The target is the damage-inducible protein DinB from the Bacteroidota/Chlorobiota group.

Target sequence: MPTDPSRLIDLFDYTGWANDLILDAMEALEDGTEPAGEALRLMSHVARAQEIWLGRVQGTEAARQPIWPVFSREECRVRAGASLQAWRTHLASCTTEALDEPIAYRNSKGVAFTSTLGEIALHVVNHGTHHRAQVSRILRIAGHPPPATDYIFYRRRPGGG

Starting nanobody, numbered sequentially rather than by an antibody scheme: QVQLQESGGGTVQPGGSLKLSCSAAPEIINYIYFMGWFRQAPGQEREFVAGIKIYSGKTYYADSVKGRFTISRDNAMNAVYLQMNSVKAEDTAVYYCAAILYQRGRRYSTTPDYWGQGTQVTVSS

Folding the sequences together gives this model.
Amino acid sequence: MPTDPSRLIDLFDYTGWANDLILDAMEALEDGTEPAGEALRLMSHVARAQEIWLGRVQGTEAARQPIWPVFSREECRVRAGASLQAWRTHLASCTTEALDEPIAYRNSKGVAFTSTLGEIALHVVNHGTHHRAQVSRILRIAGHPPPATDYIFYRRRPGGG
Amino acid sequence: QVQLQESGGGTVQPGGSLKLSCSAAPEIINYIYFMGWFRQAPGQEREFVAGIKIYSGKTYYADSVKGRFTISRDNAMNAVYLQMNSVKAEDTAVYYCAAILYQRGRRYSTTPDYWGQGTQVTVSS
């Protein structure tokens, strides 16, 4: 598990890069079709989960939003971008020790849990990867080559900064 | 090191057709957001001709070529093509392939990250 805020920040920057590629590729799906609708539902869920989990960490009303909203593709882009920037800001203020601090929260069914900040941050990253893989499969089945979003490709970006 | 390679340039008569191709090096192919063509005639500034968002397939054209030129991409996403029809003398220029890569944090560059070496198109009788 990452135990360094800077490593988690790198993973959140990766998540932003991967989200953008997938959101652009979804434009090739024909509006009003089942593949387009499902891809949008999945990416709306990714964007919302980024908001919800930060809300749980910070104790804000964002924690109580519906988990399966329906956003436009552009709204997904705006919300995903904004929530990742908020995550980045939060982690930049954290010490390594803060990553082991317990966070008490309730899931969408009202069941109580405690997880460390580091576990939650890593979950947000993995959750995004999981659902982007589902969208990539939708694209492939629909005849559109999906973008390559493996983490290692992000690290090997030409002229990466 | 060559990251974009153009081909297909040459001499064509007015009203004729020509097809340009641009291939991207393997090390940049998977990162391309936008590929397109610019051209520069002697004594003039380089101007946009046509472009395509690689993954979405959306195309864009300068007014001067709209209806005459068509940009497309291959299914492997490793090349783009410019089909030039009904060419005119004013289409004579060096044609450059250009690519813009995805940016972290949704910051978009309006300046291409890579340029090809250029290929000459000459429209003459």

All structures and binding effects described here are computed, not measured.

The first variant changes Tyr31 to Phe and Ile32 to Thr in the binder's CDR1. Tyr31 rests against target Trp17, Phe153, Arg157 and Pro158 and hydrogen-bonds to the Phe153 backbone, while Ile32 makes no lasting contact. With these substitutions, predicted binding comes out weaker than for the starting design, which remains the current lead. Phe31 occupies much the same site but has no hydroxyl for the hydrogen bond, a plausible cost, although Thr32 may contribute.

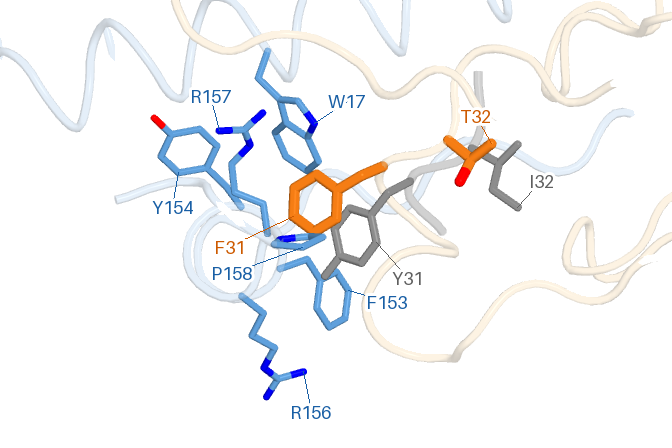
Tyr31 to Phe and Ile32 to Thr near target Trp17, Phe153 and Pro158, with old side chains gray, new ones orange and target residues blue. Only one of the repeated predictions is pictured each time, with dashes for its possible hydrogen bonds; a bond that most other predictions lack is treated as absent in the text.

Tyr55 to Pro in CDR2 comes with Tyr108 to Arg in CDR3. Tyr55 lies against target Ala25 and Pro147, and Tyr108 has no regular partner. When the pair is modeled, the stability of the complex is essentially unaffected, and neither substitution is kept. Pro55 touches target Asp24 and Ala25, while Arg108 forms a salt bridge with Asp24 but approaches target Arg77, so gains and losses may cancel.

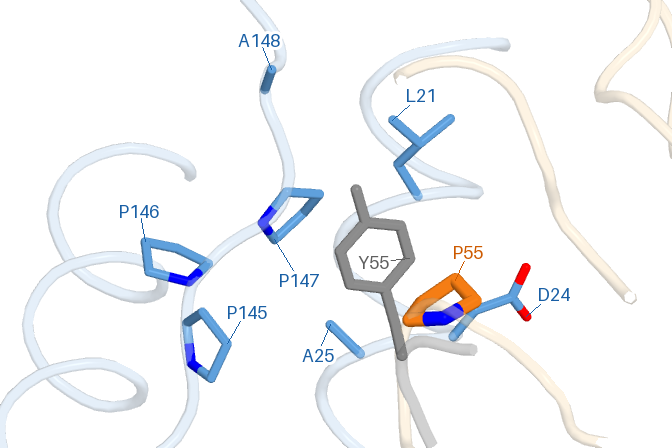
Tyr55 to Pro beside target Asp24, Ala25 and Pro147.

In CDR3, Tyr102 to Arg accompanies Arg104 to Gln. Tyr102 contacts target Leu21 and hydrogen-bonds to Asp24; Arg104 forms a salt bridge with target Asp13, near Arg88. In the model, this combination appears to impair binding. No reliable pose emerges, so the cause cannot be traced to particular contacts.

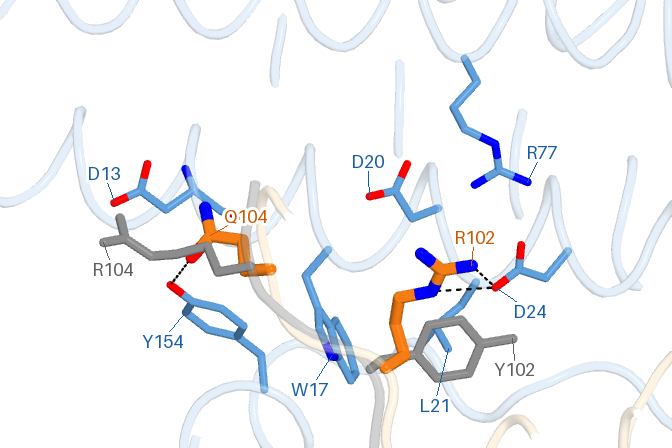
Tyr102 to Arg and Arg104 to Gln, with target Asp13, Leu21 and Asp24.

Tyr102 to Ser replaces the same ring, this time with Arg106 to Tyr, where the arginine lies against target Asp20 and Arg77. Predicted binding comes out weaker than for the current lead. The binder's placement is uncertain, but serine is probably too small to cover target Leu21 as tyrosine does.

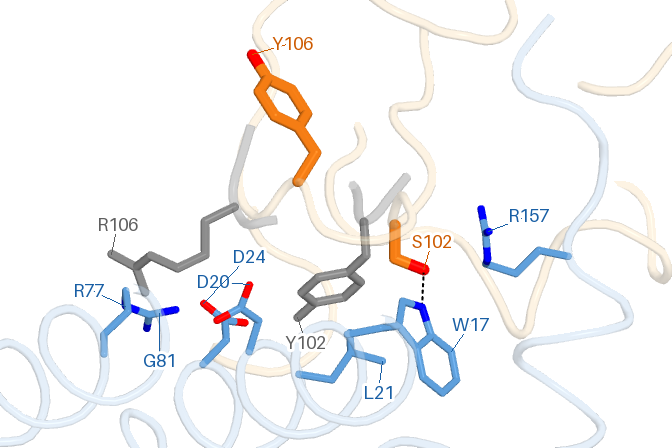
Tyr102 to Ser and Arg106 to Tyr, with target Asp20, Leu21, Asp24 and Arg77.

Asn30 to Thr and Tyr31 to Ala alter neighbors that touch target Ala148 and the Trp17 patch, respectively. When they are modeled, the complex is destabilized. The new contacts are unresolved, though alanine would be expected to leave most of the ring's space empty.

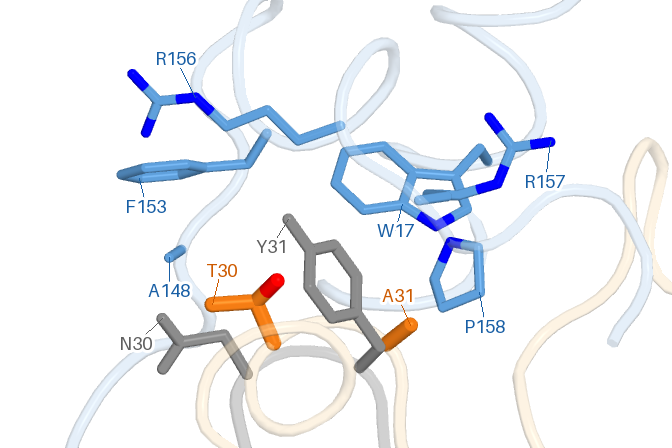
Tyr31 to Ala and Asn30 to Thr, with target Trp17, Ala148 and Phe153.

Lys53 to Asp changes a CDR2 residue that only grazes target Glu27, and Tyr102 to Phe alters the residue bonded to target Asp24. The modeled pair appears to impair binding severely. There is no dependable pose, but a new negative charge beside an acidic helix and the missing hydroxyl could both be responsible.

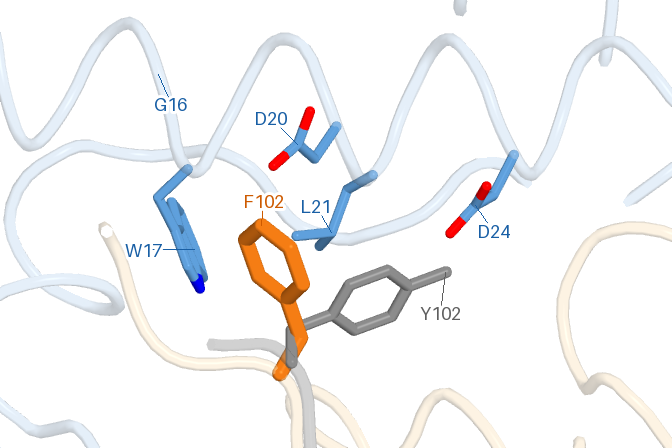
Tyr102 to Phe, laid onto the earlier design's pose, with target Asp20, Leu21 and Asp24.

Tyr31 to Gly and Tyr55 to Asp replace the rings against target Trp17 and Pro147, respectively. With both, computed binding is far weaker than for the current lead. The pose is unsettled; removing two packing surfaces while making CDR1 more flexible is a likely explanation.

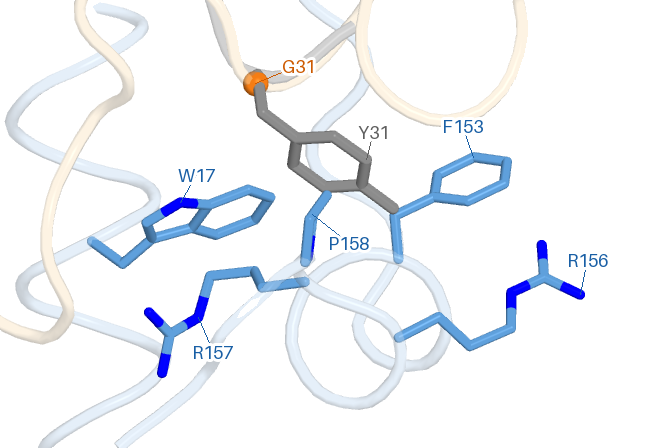
Tyr31 to Gly, laid onto the earlier design's pose, with target Trp17, Phe153 and Pro158.

Tyr31 to Leu puts an aliphatic side chain at the target's Trp17 patch, and Gln103 to Asn shortens a CDR3 residue that brushes target Asp20. The modeled complex is destabilized. Its geometry is uncertain, but the result fits the idea that position 31 needs more than hydrophobicity.

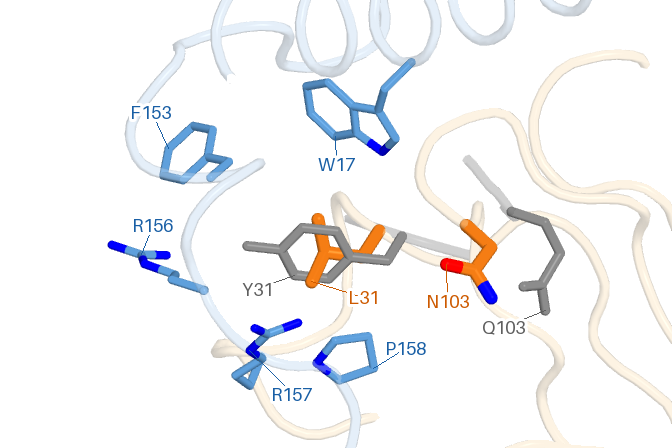
Tyr31 to Leu and Gln103 to Asn, with target Trp17, Phe153 and Arg157.

The next variant combines Tyr55 to Thr, at the contact with target Ala25 and Pro147, and Tyr108 to Lys, where there is no stable contact. It appears to impair binding in the model. Without a trustworthy pose, it is unclear why it fares worse than proline and arginine at these positions.

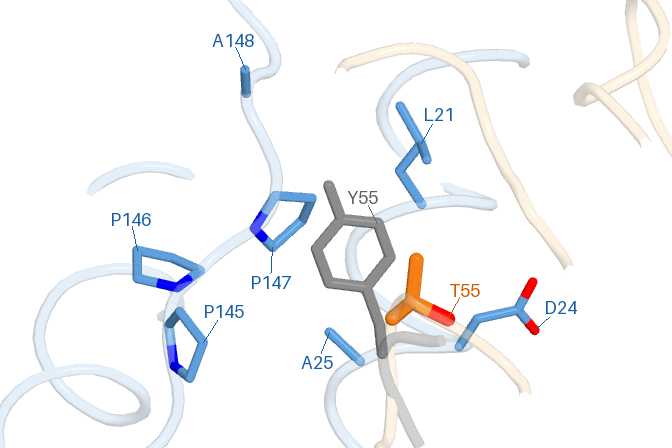
Tyr55 to Thr beside target Ala25 and Pro147.

Tyr55 to Met and Tyr102 to Lys replace two rings along the target helix bearing Leu21, Asp24 and Ala25. Predicted binding comes out far weaker than for the current lead. No contacts can be assigned, but flexible chains may be poor replacements for broad rings, even when one carries a complementary charge.

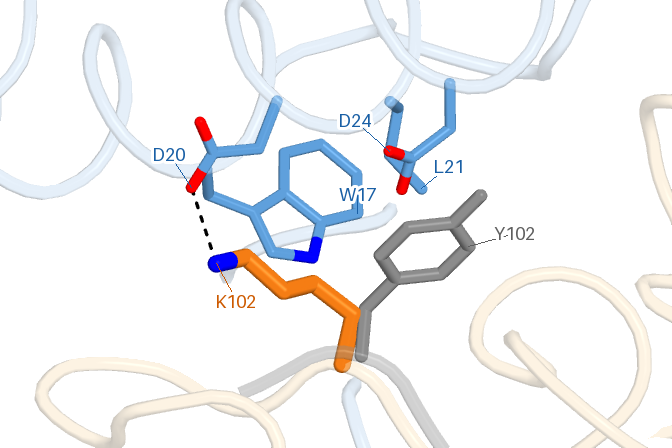
Tyr102 to Lys, with target Asp20, Leu21 and Asp24.

Leu101 to Ser is paired with Tyr108 to Trp in CDR3. Of the old residues, only Leu101 consistently touches the target, at Pro158. When the pair is modeled, the complex is destabilized. Its arrangement is doubtful, and either lost nonpolar contact or the bulk of tryptophan might be the cause.

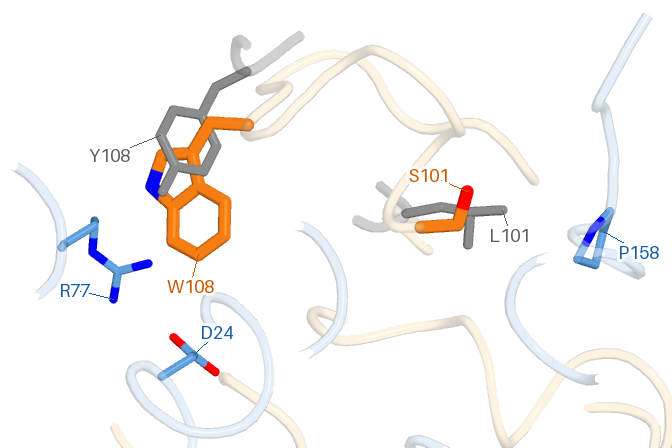
Tyr108 to Trp and Leu101 to Ser, with target Asp24, Arg77 and Pro158.

Ser56 to His changes the CDR2 residue against target Glu27, and Tyr102 to Glu changes the one against target Leu21 and Asp24. Together they are predicted to impair binding greatly. No clear pose results, though glutamate would plausibly be repelled by target Asp20 and Asp24. The starting design is still the current lead.

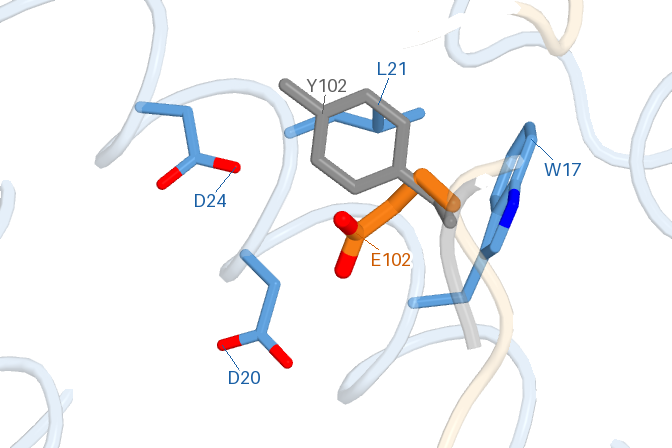
Tyr102 to Glu, with target Asp20, Leu21 and Asp24.

Tyr33 to Met in CDR1 comes with Arg104 to Pro. Tyr33 leans on target Asp24, and Arg104 pairs with target Asp13 close to Arg88. With these substitutions, predicted binding comes out stronger, and the variant becomes the current lead. Met33 hardly reaches Asp24, which gains a salt bridge from binder Lys53, while Pro104 nestles against target Asp13, Tyr154 and Arg157. Proline may stiffen CDR3 and relieve repulsion from Arg88, and the slimmer methionine may make room for Lys53, but their contributions cannot be separated.

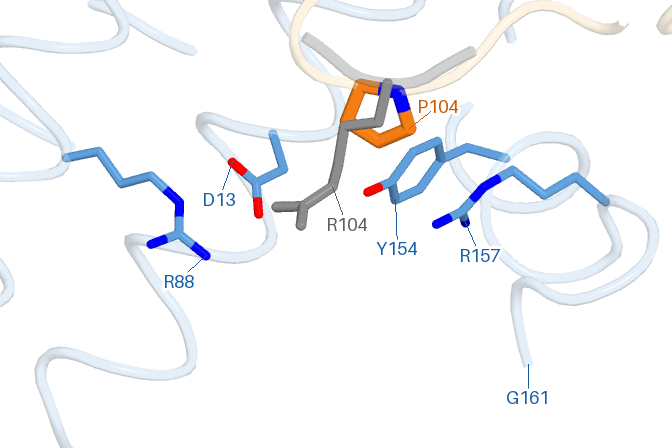
Arg104 to Pro, with target Asp13, Arg88, Tyr154 and Arg157.

On this new background, Ser56 to Tyr joins Tyr108 to Ala. Ser56 now hydrogen-bonds to target Glu27, and Tyr108 still lacks a consistent partner. When these are modeled, the complex is destabilized. Tyr56 touches Glu27 without the hydrogen bond, and binder Lys53 loses its salt bridge to that glutamate, suggesting that the ring disturbs a small polar network. Ala108 could also matter indirectly.

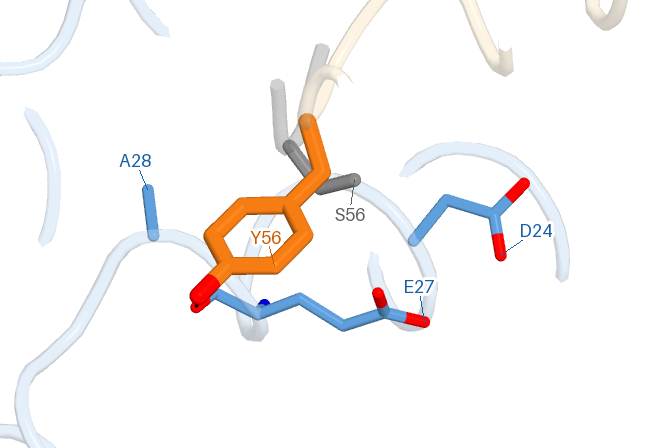
Ser56 to Tyr beside target Asp24, Glu27 and Ala28.

Phe34 to Ala changes a CDR1 residue with no persistent target contact, while Pro104 to Arg puts the original residue back in place of the ring against target Asp13, Tyr154 and Arg157. The modeled variant appears to impair binding. Arg104 regains its Asp13 salt bridge but sits near target Arg88 again and lacks proline's packing. This is consistent with a preference for proline, although Phe34 may also support the loops from within.

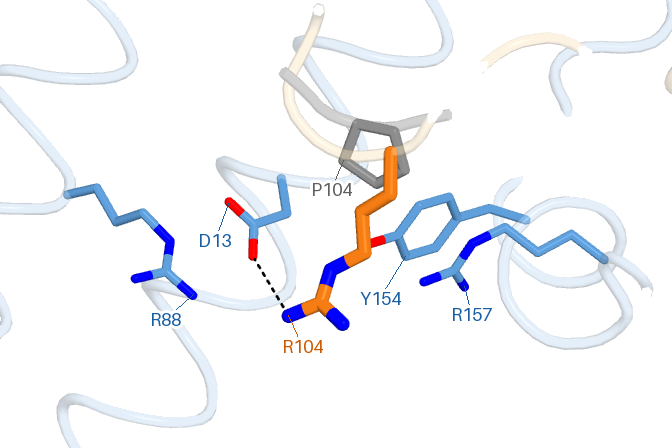
Pro104 to Arg, with target Asp13, Arg88, Tyr154 and Arg157.

Lys53 to Tyr replaces a residue that bridges target Asp24 and Glu27, and Pro104 to Asn replaces the proline beside target Asp13. Computed binding comes out far weaker than for the current lead. Tyr53 finds no stable partner, Asn104 only skims target Tyr154 and Arg157, and binder Ser56 loses its hydrogen bond. These losses at two sites probably outweigh a new salt bridge from binder Arg107 to target Asp24.

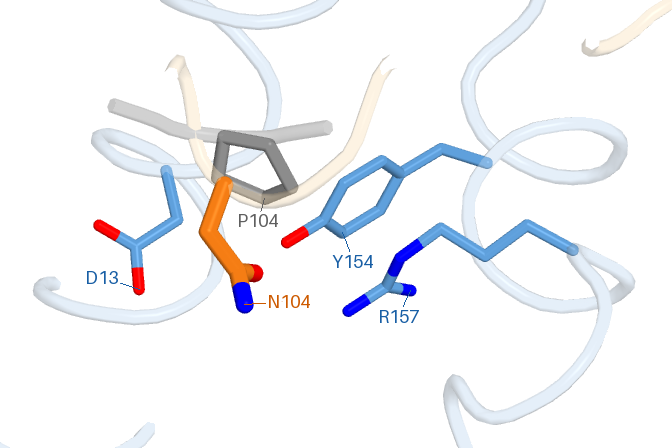
Pro104 to Asn, with target Asp13, Tyr154 and Arg157.

Met33 to Lys is combined with Arg106 to Ala. In the current lead, Met33 makes only glancing contact with target Asp24, and Arg106 has no steady hold on the target. When the pair is modeled, the complex is greatly stabilized, and both substitutions are carried forward. Lys33 forms salt bridges with target Asp20 and Asp24, despite nearby Arg77. Ala106 fits against target Gly16 and Asp20, and binder Gly105 gains a backbone-to-backbone hydrogen bond with target Asp13. Better charge pairing and a closer approach of CDR3 probably both help, though neither substitution is tested alone.

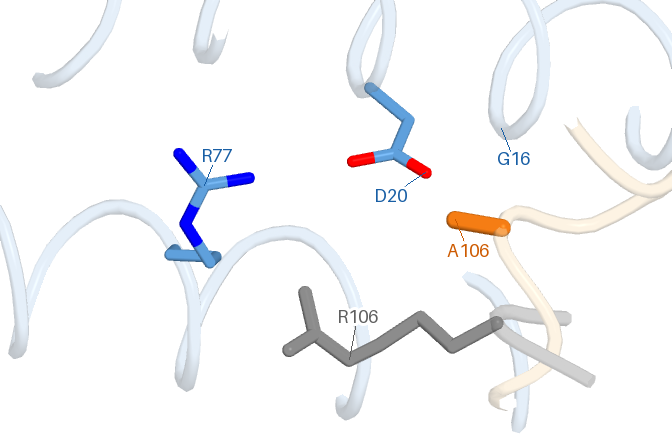
Arg106 to Ala, with target Gly16, Asp20 and Arg77.

Leu101 to Ile and Tyr114 to Phe are CDR3 substitutions near target Pro158, which Leu101 rests on and Tyr114 just reaches. In the model they appear to impair binding, so the current lead stands. Both new residues contact Pro158, so local packing does not explain the result. Elsewhere, binder Lys33 loses its salt bridge to target Asp20 and binder Tyr55 loses contact with target Leu21, which may reflect a small shift in the pose.

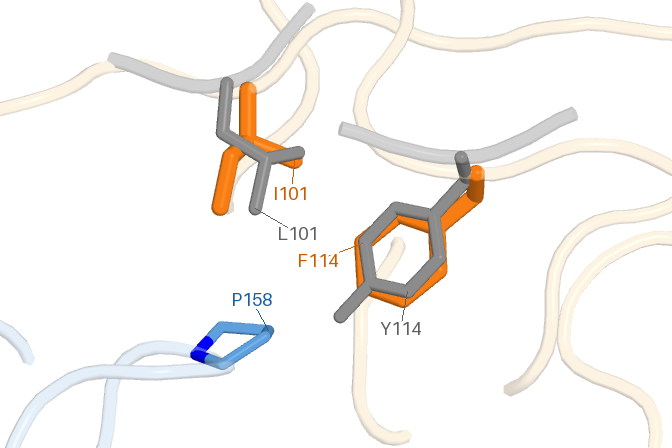
Leu101 to Ile and Tyr114 to Phe around target Pro158.

The best design overall carries Tyr33 to Lys, Arg104 to Pro and Arg106 to Ala, and is predicted to bind far more strongly than the start, with a confidently modeled interface.

Final sequence: QVQLQESGGGTVQPGGSLKLSCSAAPEIINYIKFMGWFRQAPGQEREFVAGIKIYSGKTYYADSVKGRFTISRDNAMNAVYLQMNSVKAEDTAVYYCAAILYQPGARYSTTPDYWGQGTQVTVSS

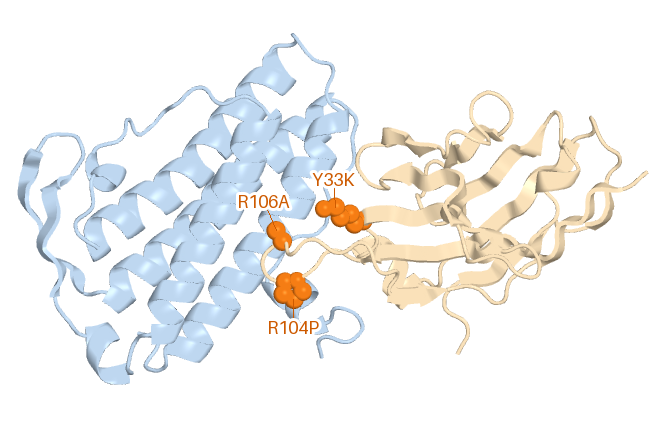
The whole final complex, with the target pale blue, the binder pale orange and the side chains that differ from the start as orange spheres.

The predictions favor a binder that meets the target's acidic helix with well-placed positive charges and hydrogen-bond donors: Lys33 at target Asp20 and Asp24, Lys53 at target Asp24 and Glu27, and a small Ser56 at target Glu27. In CDR3 they favor a compact stretch of Pro104, Gly105 and Ala106 lying close to target Asp13 and Gly16, with binder Arg107 supplying the salt bridge to Asp13.

They also favor keeping two tyrosines that each provide packing and a hydrogen bond: Tyr31 at target Trp17 and Phe153, and Tyr102 at target Leu21 and Asp24. Every variant replacing either is predicted to bind more weakly, even with phenylalanine. Leucine is preferred at binder position 101, against target Pro158, and tyrosine is the safest choice at 55, although proline is tolerated alongside Arg108. The predictions argue against acidic residues facing the acidic helix, bulk at 56, and trading Tyr102 for a positive charge. Because all substitutions come in pairs, each preference at a single position remains an inference.